Designing an antibody Fv against a Pyramidobacter DUF2023 protein

The surface covered by this antibody Fv lay on a DUF2023 domain-containing protein from Pyramidobacter. It comprised a strand with accessible backbone groups, parts of neighbouring helices and an adjoining loop, and it mixed charged side chains with hydrophobic ones. All structures and effects on binding described here came from computation rather than experiment.

Target sequence: MEVFRHHIYEFKKGLRNLILHTAPLGDVPEIERTLQAQGIAYRLAYLKNGHVNVFFGSSDCIRVLEIIGKNNLCDFTKEEDFILGIMLGYGRLEECRRFISLSPRGAAESCAAD

Starting design: VH: QVQLQESGPGLVKPSETLSLTCTVSGFSVSDYNLHWVRQAPGKGLEWLGVIVYAVIARYNTPFTSRLTISVDTSKNQFSLKLSSVTAADTAVYYCARQDYQSLAHWGQGTLVTVSS VL: EIVLTQSPDFQSVTPKEKVTITCRASQSVSRYLHWYQQKPDQSPKLLIKHAFQLLSGIPSRFSGSGSGTDFTLTINSLEAEDAATYYCQQFDNYPYTFGQGTKLEIK

Co-folded model of the target and the binder:
Amino acid sequence: MEVFRHHIYEFKKGLRNLILHTAPLGDVPEIERTLQAQGIAYRLAYLKNGHVNVFFGSSDCIRVLEIIGKNNLCDFTKEEDFILGIMLGYGRLEECRRFISLSPRGAAESCAAD
Amino acid sequence: QVQLQESGPGLVKPSETLSLTCTVSGFSVSDYNLHWVRQAPGKGLEWLGVIVYAVIARYNTPFTSRLTISVDTSKNQFSLKLSSVTAADTAVYYCARQDYQSLAHWGQGTLVTVSS
Amino acid sequence: EIVLTQSPDFQSVTPKEKVTITCRASQSVSRYLHWYQQKPDQSPKLLIKHAFQLLSGIPSRFSGSGSGTDFTLTINSLEAEDAATYYCQQFDNYPYTFGQGTKLEIK
Repeated sequence: MEVFRHHIYEFKKGLRNLILHTAPLGDVPEIERTLQAQGIAYRLAYLKNGHVNVFFGSSDCIRVLEIIGKNNLCDFTKEEDFILGIMLGYGRLEECRRFISLSPRGAAESCAAD
Repeated sequence: QVQLQESGPGLVKPSETLSLTCTVSGFSVSDYNLHWVRQAPGKGLEWLGVIVYAVIARYNTPFTSRLTISVDTSKNQFSLKLSSVTAADTAVYYCARQDYQSLAHWGQGTLVTVSS
Repeated sequence: EIVLTQSPDFQSVTPKEKVTITCRASQSVSRYLHWYQQKPDQSPKLLIKHAFQLLSGIPSRFSGSGSGTDFTLTINSLEAEDAATYYCQQFDNYPYTFGQGTKLEIK
């Protein structure tokens, strides 16, 4: 929960437009209450290891994720993965290089579905 | 206060186009994913489709050739058009608003009968 | 398409008894499984989202469990107002689908 609150602070300072926060399932009720109370848009992506990826931030970034309409990051096309990387604030040149090489993003838990 | 209300003709002739409108209040149609769901008399719920933030519509497989979901932002409404209807399309039609990743707000429903 | 099969289709139940309704998905839907209650001549009402999260204002006698393909809705002490049809819905992947429904009646 402390890392989650720091991520909210970074978002509110305008340092990041979309945040990916990985949390245990037990934190979900408090995370949702906090984001809803502050009017922050979010989307949950459950992992099979008892964790959840919480995407939160700018409503436009969440709308893009909703338009993509996929809960499992392993199902993203390389174009969708590129869009996600840009929204998360990763380096634009590095994202271009990853797209050309077809390299997947490195977190193994980001691909897990129950 | 979030409200959704379906409207349209209660009777449609076979082979014609069923046209329904959902009028919403308490939110803008462009800010949410908006769904159509139907229920034939005495039967279960059937998801028809969604319009995602007034940008793109996605339809249930049997309806991809006959169903159009659209938005009128100036009237704060979204609509369903189902072409080439038969008696199998007789149902109560619901509009619903998606809250996050679930359907928390529903209209009251409107019965549409397909009969000659 | 992900098919949801509920069991039982129909159950006649005595008040105060425990009721269990199951929903089986034809492929994993992770935790993206919701439960709705529909009383006669009413719109569906969301009870539980994401398999286990009870919506505000829903009585604590309702609970949900499961992930992947097997899900359960439990009513621990049935009350007369719980007579309704219950639907599961998967919200994991298009097209979204509902189970066929489970009708509960009071004996």

Numbering runs sequentially along each chain, not by an antibody scheme. Binder residues are marked VH or VL, and those without a chain label belong to the target.

At the start, CDR-H1 and CDR-H2 faced the target helix bearing Arg63, Glu66 and Ile67. CDR-H3 and VL shared the strand from Tyr42 to Tyr46, and VL also reached Leu25, Glu32, Asn71 and Asp114. Each variant was built from, and compared with, the best design so far, called the reference.

1. The swap VL p.Tyr94Arg, in CDR-L3, was predicted to be damaging. Tyrosine had only grazed target Glu66 and Gly69, and arginine brushed the stretch from Glu66 to Gly69 without forming a firm contact. Meanwhile, VH Arg58 lost its hydrogen bond to the Ile67 backbone, perhaps disturbed by a second positive charge nearby.

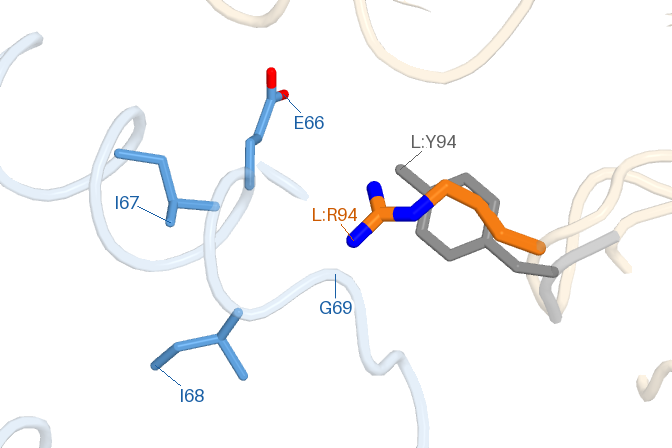
VL p.Tyr94Arg is shown with the old side chain gray, the new one orange, and target Glu66, Ile67, Ile68 and Gly69 blue. Throughout, dashed lines are the polar contacts of just the one model drawn; a bond that most other predictions lack is treated as absent in the text.

2. In CDR-H2, VH p.Tyr53Arg was also predicted to be damaging. The ring had rested against target Arg63 and Glu66. Arginine formed a salt bridge with Glu66 but brought like charge close to Arg63, which lost its salt bridge to VH Asp31. Despite some new contacts elsewhere, pairing with one charge apparently did not repay crowding the other.

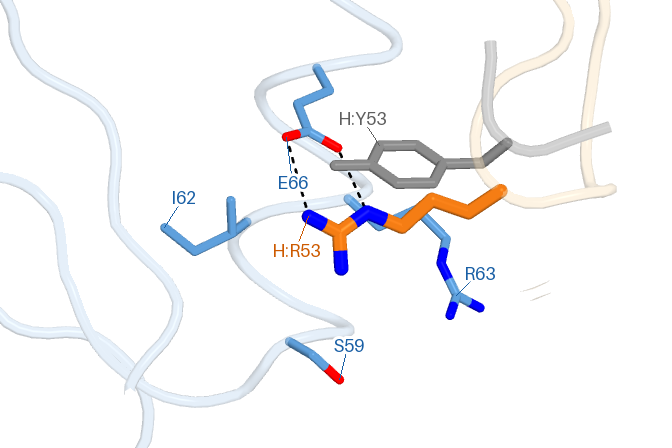
VH p.Tyr53Arg appears beside target Ser59, Ile62, Arg63 and Glu66.

3. The prediction for VH p.Gln101Phe, in CDR-H3, was severely damaging. Glutamine had lain against target Arg43 and Leu44 and hydrogen-bonded to the Leu44 backbone. The variant could not be placed reliably on the target. A bulky ring with no hydrogen-bonding group was probably a poor partner for exposed strand backbone.

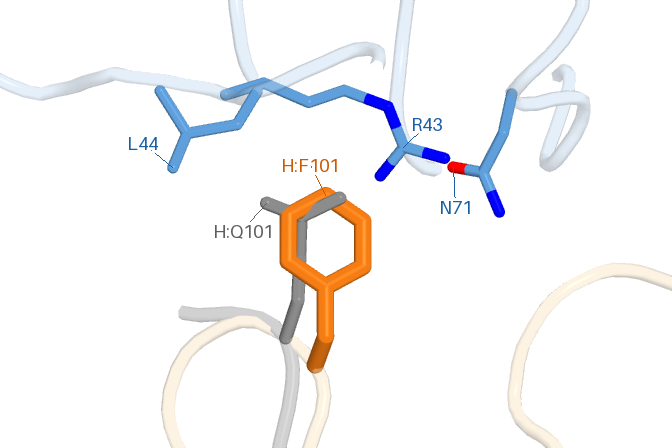
VH p.Gln101Phe is drawn with target Arg43, Leu44 and Asn71.

4. VH p.Val52Glu, in CDR-H2, was predicted to be highly damaging. Valine had nestled against target Glu66 and Ile67, whereas the variant yielded no trustworthy binding arrangement. Plausibly, the carboxylate was both repelled by Glu66 and costly to bury beside hydrophobic Ile67.

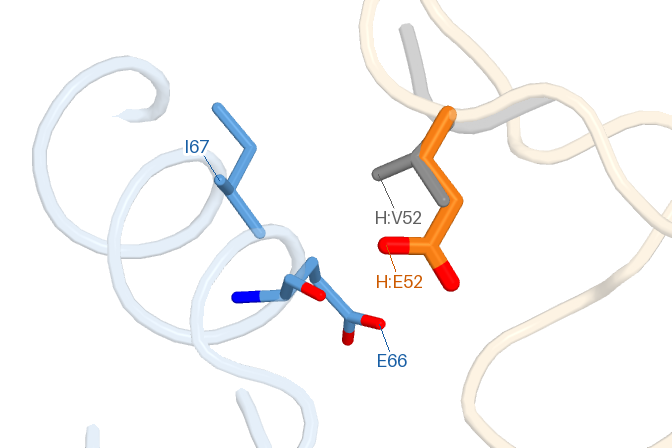
The VH p.Val52Glu variant is laid onto the earlier design's pose, near target Glu66 and Ile67.

5. Further along CDR-H2, VH p.Arg58Trp was predicted to be tolerated, with no real change, and was not kept. Arginine's hydrogen bond to the backbone of target Ile67 gave way to faint contact with Ile67 and Ile68. That bond therefore seemed dispensable, at least with a large ring in its place.

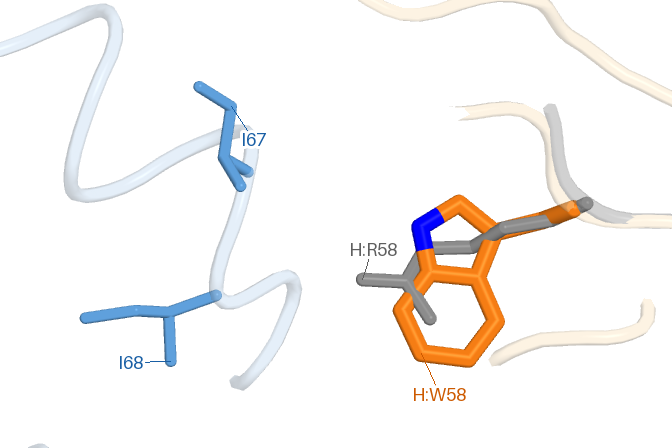
VH p.Arg58Trp is shown next to target Ile67 and Ile68.

6. The CDR-H1 swap VH p.Asn33Gln was predicted to be advantageous, and this variant became the reference. Both amides hydrogen-bonded to target Glu66, so the contacts alone did not explain the gain. Glutamine's extra methylene may have allowed the same bond with a more comfortable geometry.

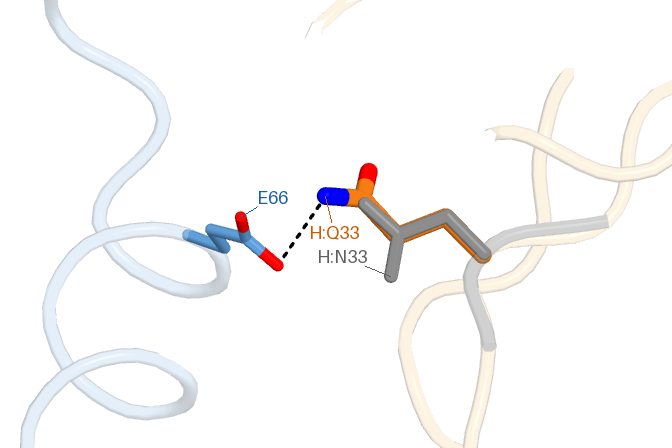
VH p.Asn33Gln is pictured with target Glu66.

7. VL p.Arg31Tyr, in CDR-L1, was predicted to be advantageous and was carried forward. Arginine had leaned on target Leu25 and Tyr46 and formed a salt bridge with the terminal Asp114. Tyrosine kept the packing and gave up the bridge. A ring likely suited this hydrophobic patch better, and an ion pair with a chain end, which is often mobile, may have been worth little.

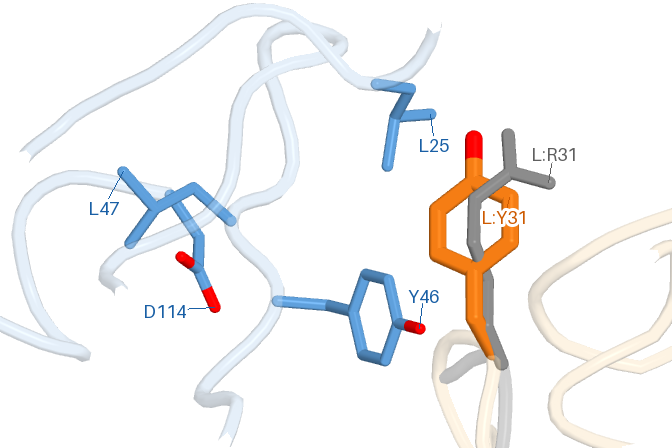
VL p.Arg31Tyr appears with target Leu25, Tyr46, Leu47 and Asp114.

8. In CDR-L3, VL p.Tyr94Pro was predicted to be tolerated but neutral, leaving the reference unchanged. Tyrosine had by now settled against target Gly69, while proline made no lasting contact. The ring evidently contributed little, which suggested that arginine here had introduced a problem rather than removed an asset.

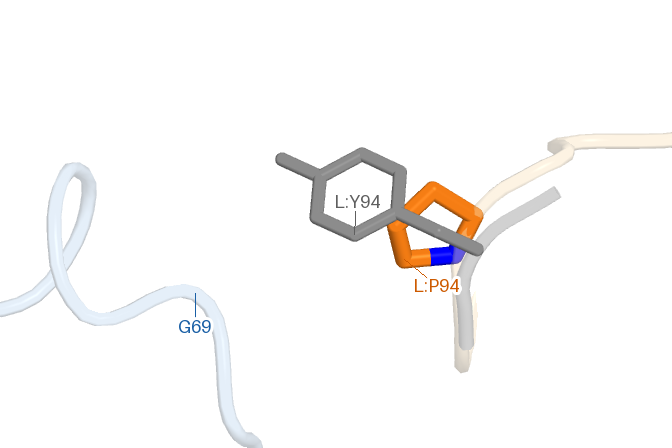
VL p.Tyr94Pro is drawn near target Gly69.

9. Together, VH p.Tyr53Glu and VL p.Asp92Leu were predicted to be damaging. Glutamate mirrored the earlier arginine, pairing with target Arg63 while sitting near the like charge of Glu66, to which tyrosine had hydrogen-bonded. In CDR-L3, leucine kept the main-chain hydrogen bond to target Asn71 but lost the side-chain one. Either swap could have been responsible.

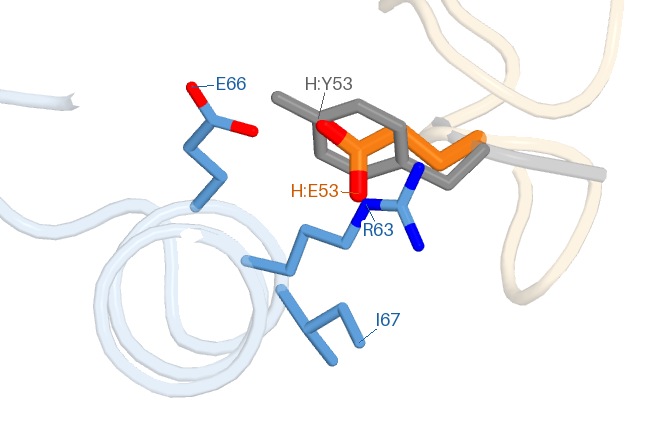
VH p.Tyr53Glu is shown with target Arg63, Glu66 and Ile67.

10. VL p.Tyr31Phe was predicted to be tolerated, performing about like the reference, so tyrosine stayed. Both rings covered target Leu25 and Tyr46, and VH Arg58 added a hydrogen bond to the Ile68 backbone. Since removing the hydroxyl made little difference, the aromatic ring was probably the useful part.

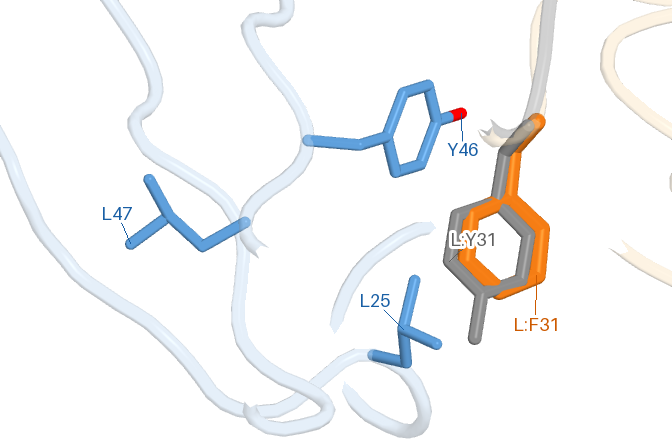
VL p.Tyr31Phe appears beside target Leu25, Tyr46 and Leu47.

11. Combining VH p.Tyr53Asp with VL p.Tyr31Ile was predicted to be severely damaging. One tyrosine had engaged target Arg63 and Glu66, the other Leu25 and Tyr46, and without them no dependable model of the complex emerged. Removing rings from two separate patches may have cost too much packing, but the effects could not be separated.

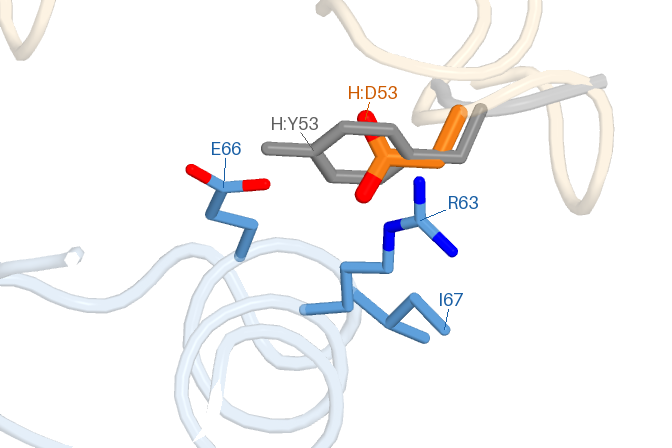
VH p.Tyr53Asp is pictured with target Arg63, Glu66 and Ile67.

12. For VH p.Arg58Leu, the predicted effect was damaging. The hydrogen bond to the target's Ile67 backbone disappeared, leucine found no stable contact, and VH Val55 no longer rested on Ile67. Because tryptophan had been tolerated without that bond, the likelier requirement was a side chain large enough to reach the target and support neighbouring packing.

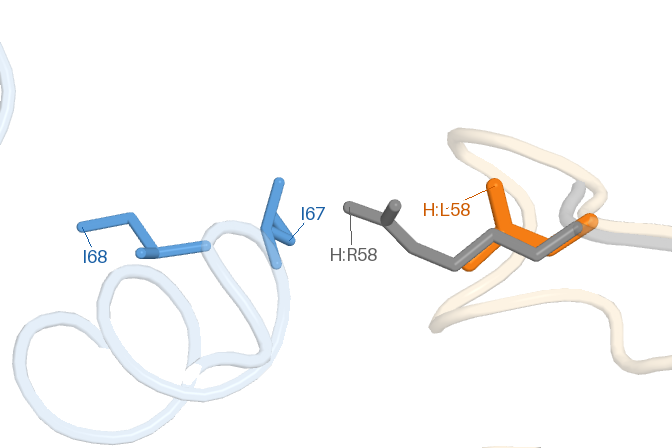
VH p.Arg58Leu is drawn beside target Ile67 and Ile68.

13. The pair VL p.Tyr31Arg and VL p.Phe52Val was predicted to be damaging. The restored arginine still lay on target Leu25 and Tyr46, but VL Gln53 lost its hydrogen bond to Tyr46. Neither residue at VL position 52, in CDR-L2, touched the target consistently. Undoing the gain of variant 7 was a likely cause, although valine may have contributed.

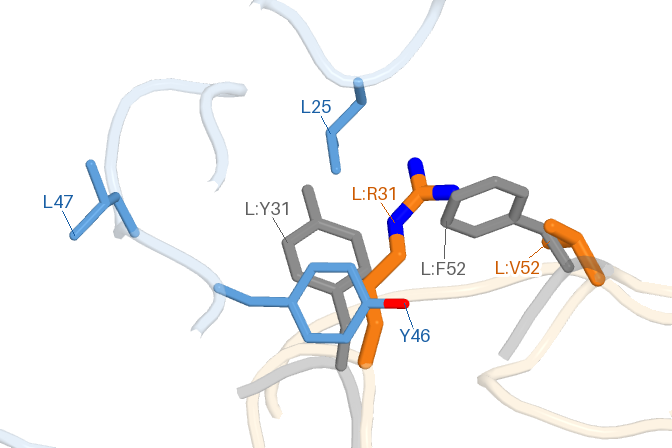
VL p.Tyr31Arg and VL p.Phe52Val are shown with target Leu25, Tyr46 and Leu47.

14. A variant carrying VL p.Lys49Ser and VL p.Phe52His was predicted to be strongly damaging. The framework lysine had formed a salt bridge with target Glu32, and neither new residue held a contact. Hydrogen bonds from VL His50 to Tyr46 and from VH Tyr53 to Glu66 also vanished, as did VH Gln101's packing on Leu44. The bridge may have steadied the wider interface, though the lysine swap was never tested alone.

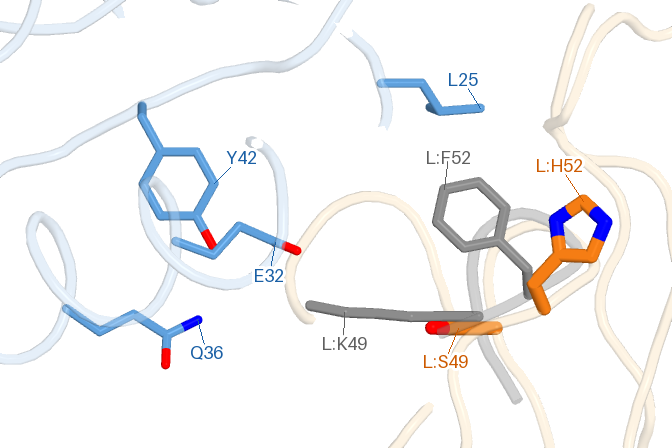
VL p.Lys49Ser and VL p.Phe52His appear with target Leu25, Glu32, Gln36 and Tyr42.

15. Back in CDR-H3, VH p.Gln101Asp was predicted to be severely damaging. Aspartate retained neither glutamine's packing against target Arg43 and Leu44 nor its bond to the Leu44 backbone. Being one carbon shorter, it probably fell short of the strand and left its charge without a partner.

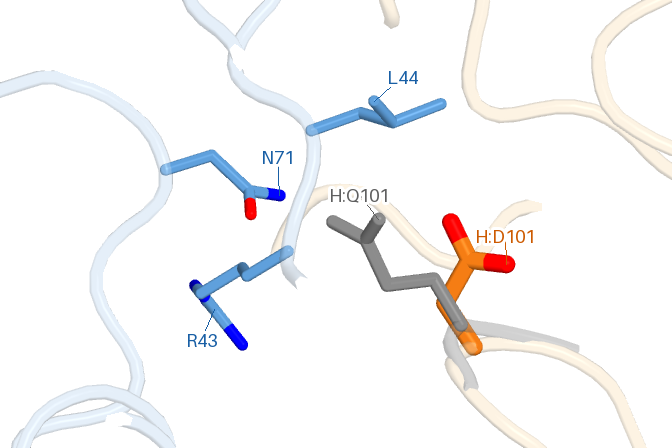
VH p.Gln101Asp is pictured near target Arg43, Leu44 and Asn71.

16. VL p.Gln53Thr with VL p.Phe91Met was predicted to be advantageous, and both entered the reference. In CDR-L2, threonine gave up glutamine's hydrogen bonds to target Glu32 and Tyr46 and merely skimmed Glu32. In CDR-L3, a main-chain hydrogen bond to Asn71 dwindled to light contact. However, VL His50 gained packing on Leu44, and VL Phe52 on Tyr46. A closer fit of these neighbours may have outweighed the lost bonds, but neither swap could be credited alone.

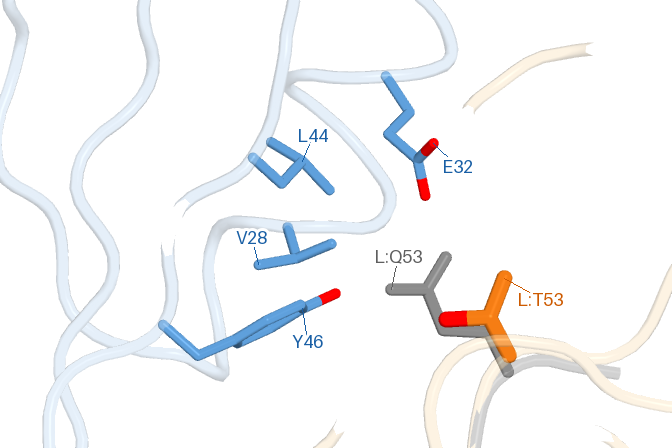
VL p.Gln53Thr is drawn with target Val28, Glu32, Leu44 and Tyr46.

17. VH p.Gln101Glu was predicted to be damaging. Glutamate kept a hydrogen bond to the target's Leu44 backbone and gained a salt bridge with Arg43, yet lost glutamine's packing on both. Its matching length may explain why the setback was smaller than with aspartate, while the cost of stripping water from a charge may explain why the neutral amide still did better.

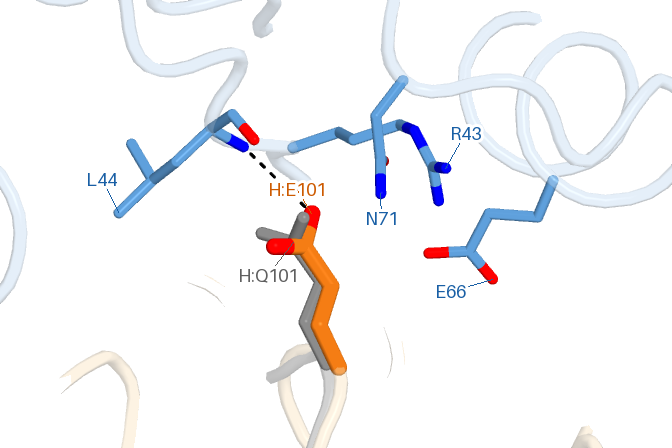
VH p.Gln101Glu is shown among target Arg43, Leu44, Glu66 and Asn71.

18. Pairing VH p.Gln33Asn with VL p.Thr53Ser was predicted to be damaging. Asparagine still hydrogen-bonded to target Glu66, and serine, like threonine, only brushed Glu32, but VH Tyr53 lost its packing on Ile67. The result agreed with the preference for glutamine in variant 6, without excluding a cost from serine.

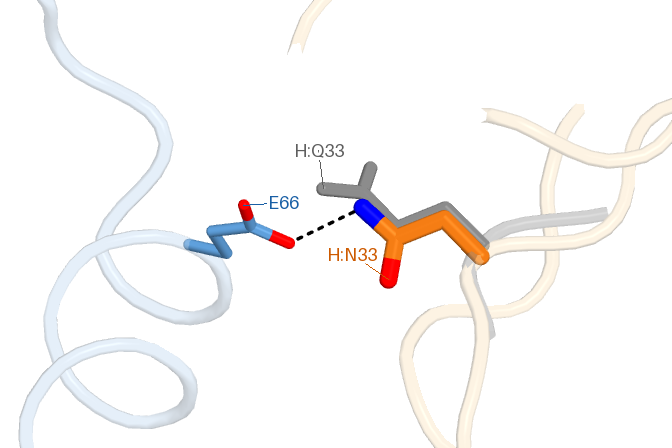
VH p.Gln33Asn appears next to target Glu66.

The best design overall was variant 16, which carried VH p.Asn33Gln, VL p.Arg31Tyr, VL p.Gln53Thr and VL p.Phe91Met. It was predicted to be far better than the starting design, and its interface was modelled with confidence.

Final design: VH: QVQLQESGPGLVKPSETLSLTCTVSGFSVSDYQLHWVRQAPGKGLEWLGVIVYAVIARYNTPFTSRLTISVDTSKNQFSLKLSSVTAADTAVYYCARQDYQSLAHWGQGTLVTVSS VL: EIVLTQSPDFQSVTPKEKVTITCRASQSVSYYLHWYQQKPDQSPKLLIKHAFTLLSGIPSRFSGSGSGTDFTLTINSLEAEDAATYYCQQMDNYPYTFGQGTKLEIK

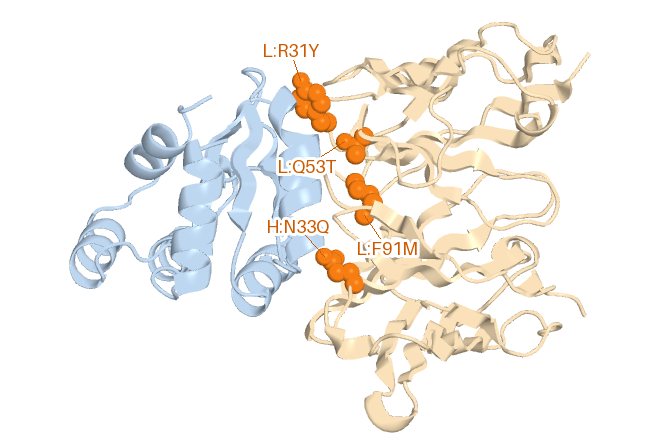
The whole final complex is shown with the target pale blue, the binder pale orange and the side chains that differ from the start as orange spheres.

Along the target's strand, the predictions favored hydrogen bonds to the backbone surrounded by aromatic packing. VH position 101 did best with glutamine, a long neutral amide that reached Leu44; phenylalanine, aspartate and glutamate all fared worse. VL position 31 preferred a ring, tyrosine or phenylalanine, over Leu25 and Tyr46, with VL Tyr32, VL His50 and VL Phe52 also gathered around Tyr46.

On the helix bearing Arg63 and Glu66, the predictions favored glutamine at VH position 33, hydrophobic valine over an acid at VH position 52, and uncharged tyrosine at VH position 53, spanning the opposite charges. VH position 58 accepted a large arginine or tryptophan, but not leucine. Keeping VL Lys49 opposite Glu32 and VL Asp92 opposite Asn71 also looked prudent, though that evidence came only from paired swaps. Above all, the predictions favored close, neutral packing and disfavored new charges at VH positions 52, 53 and 101 or VL position 94, even where a salt bridge formed.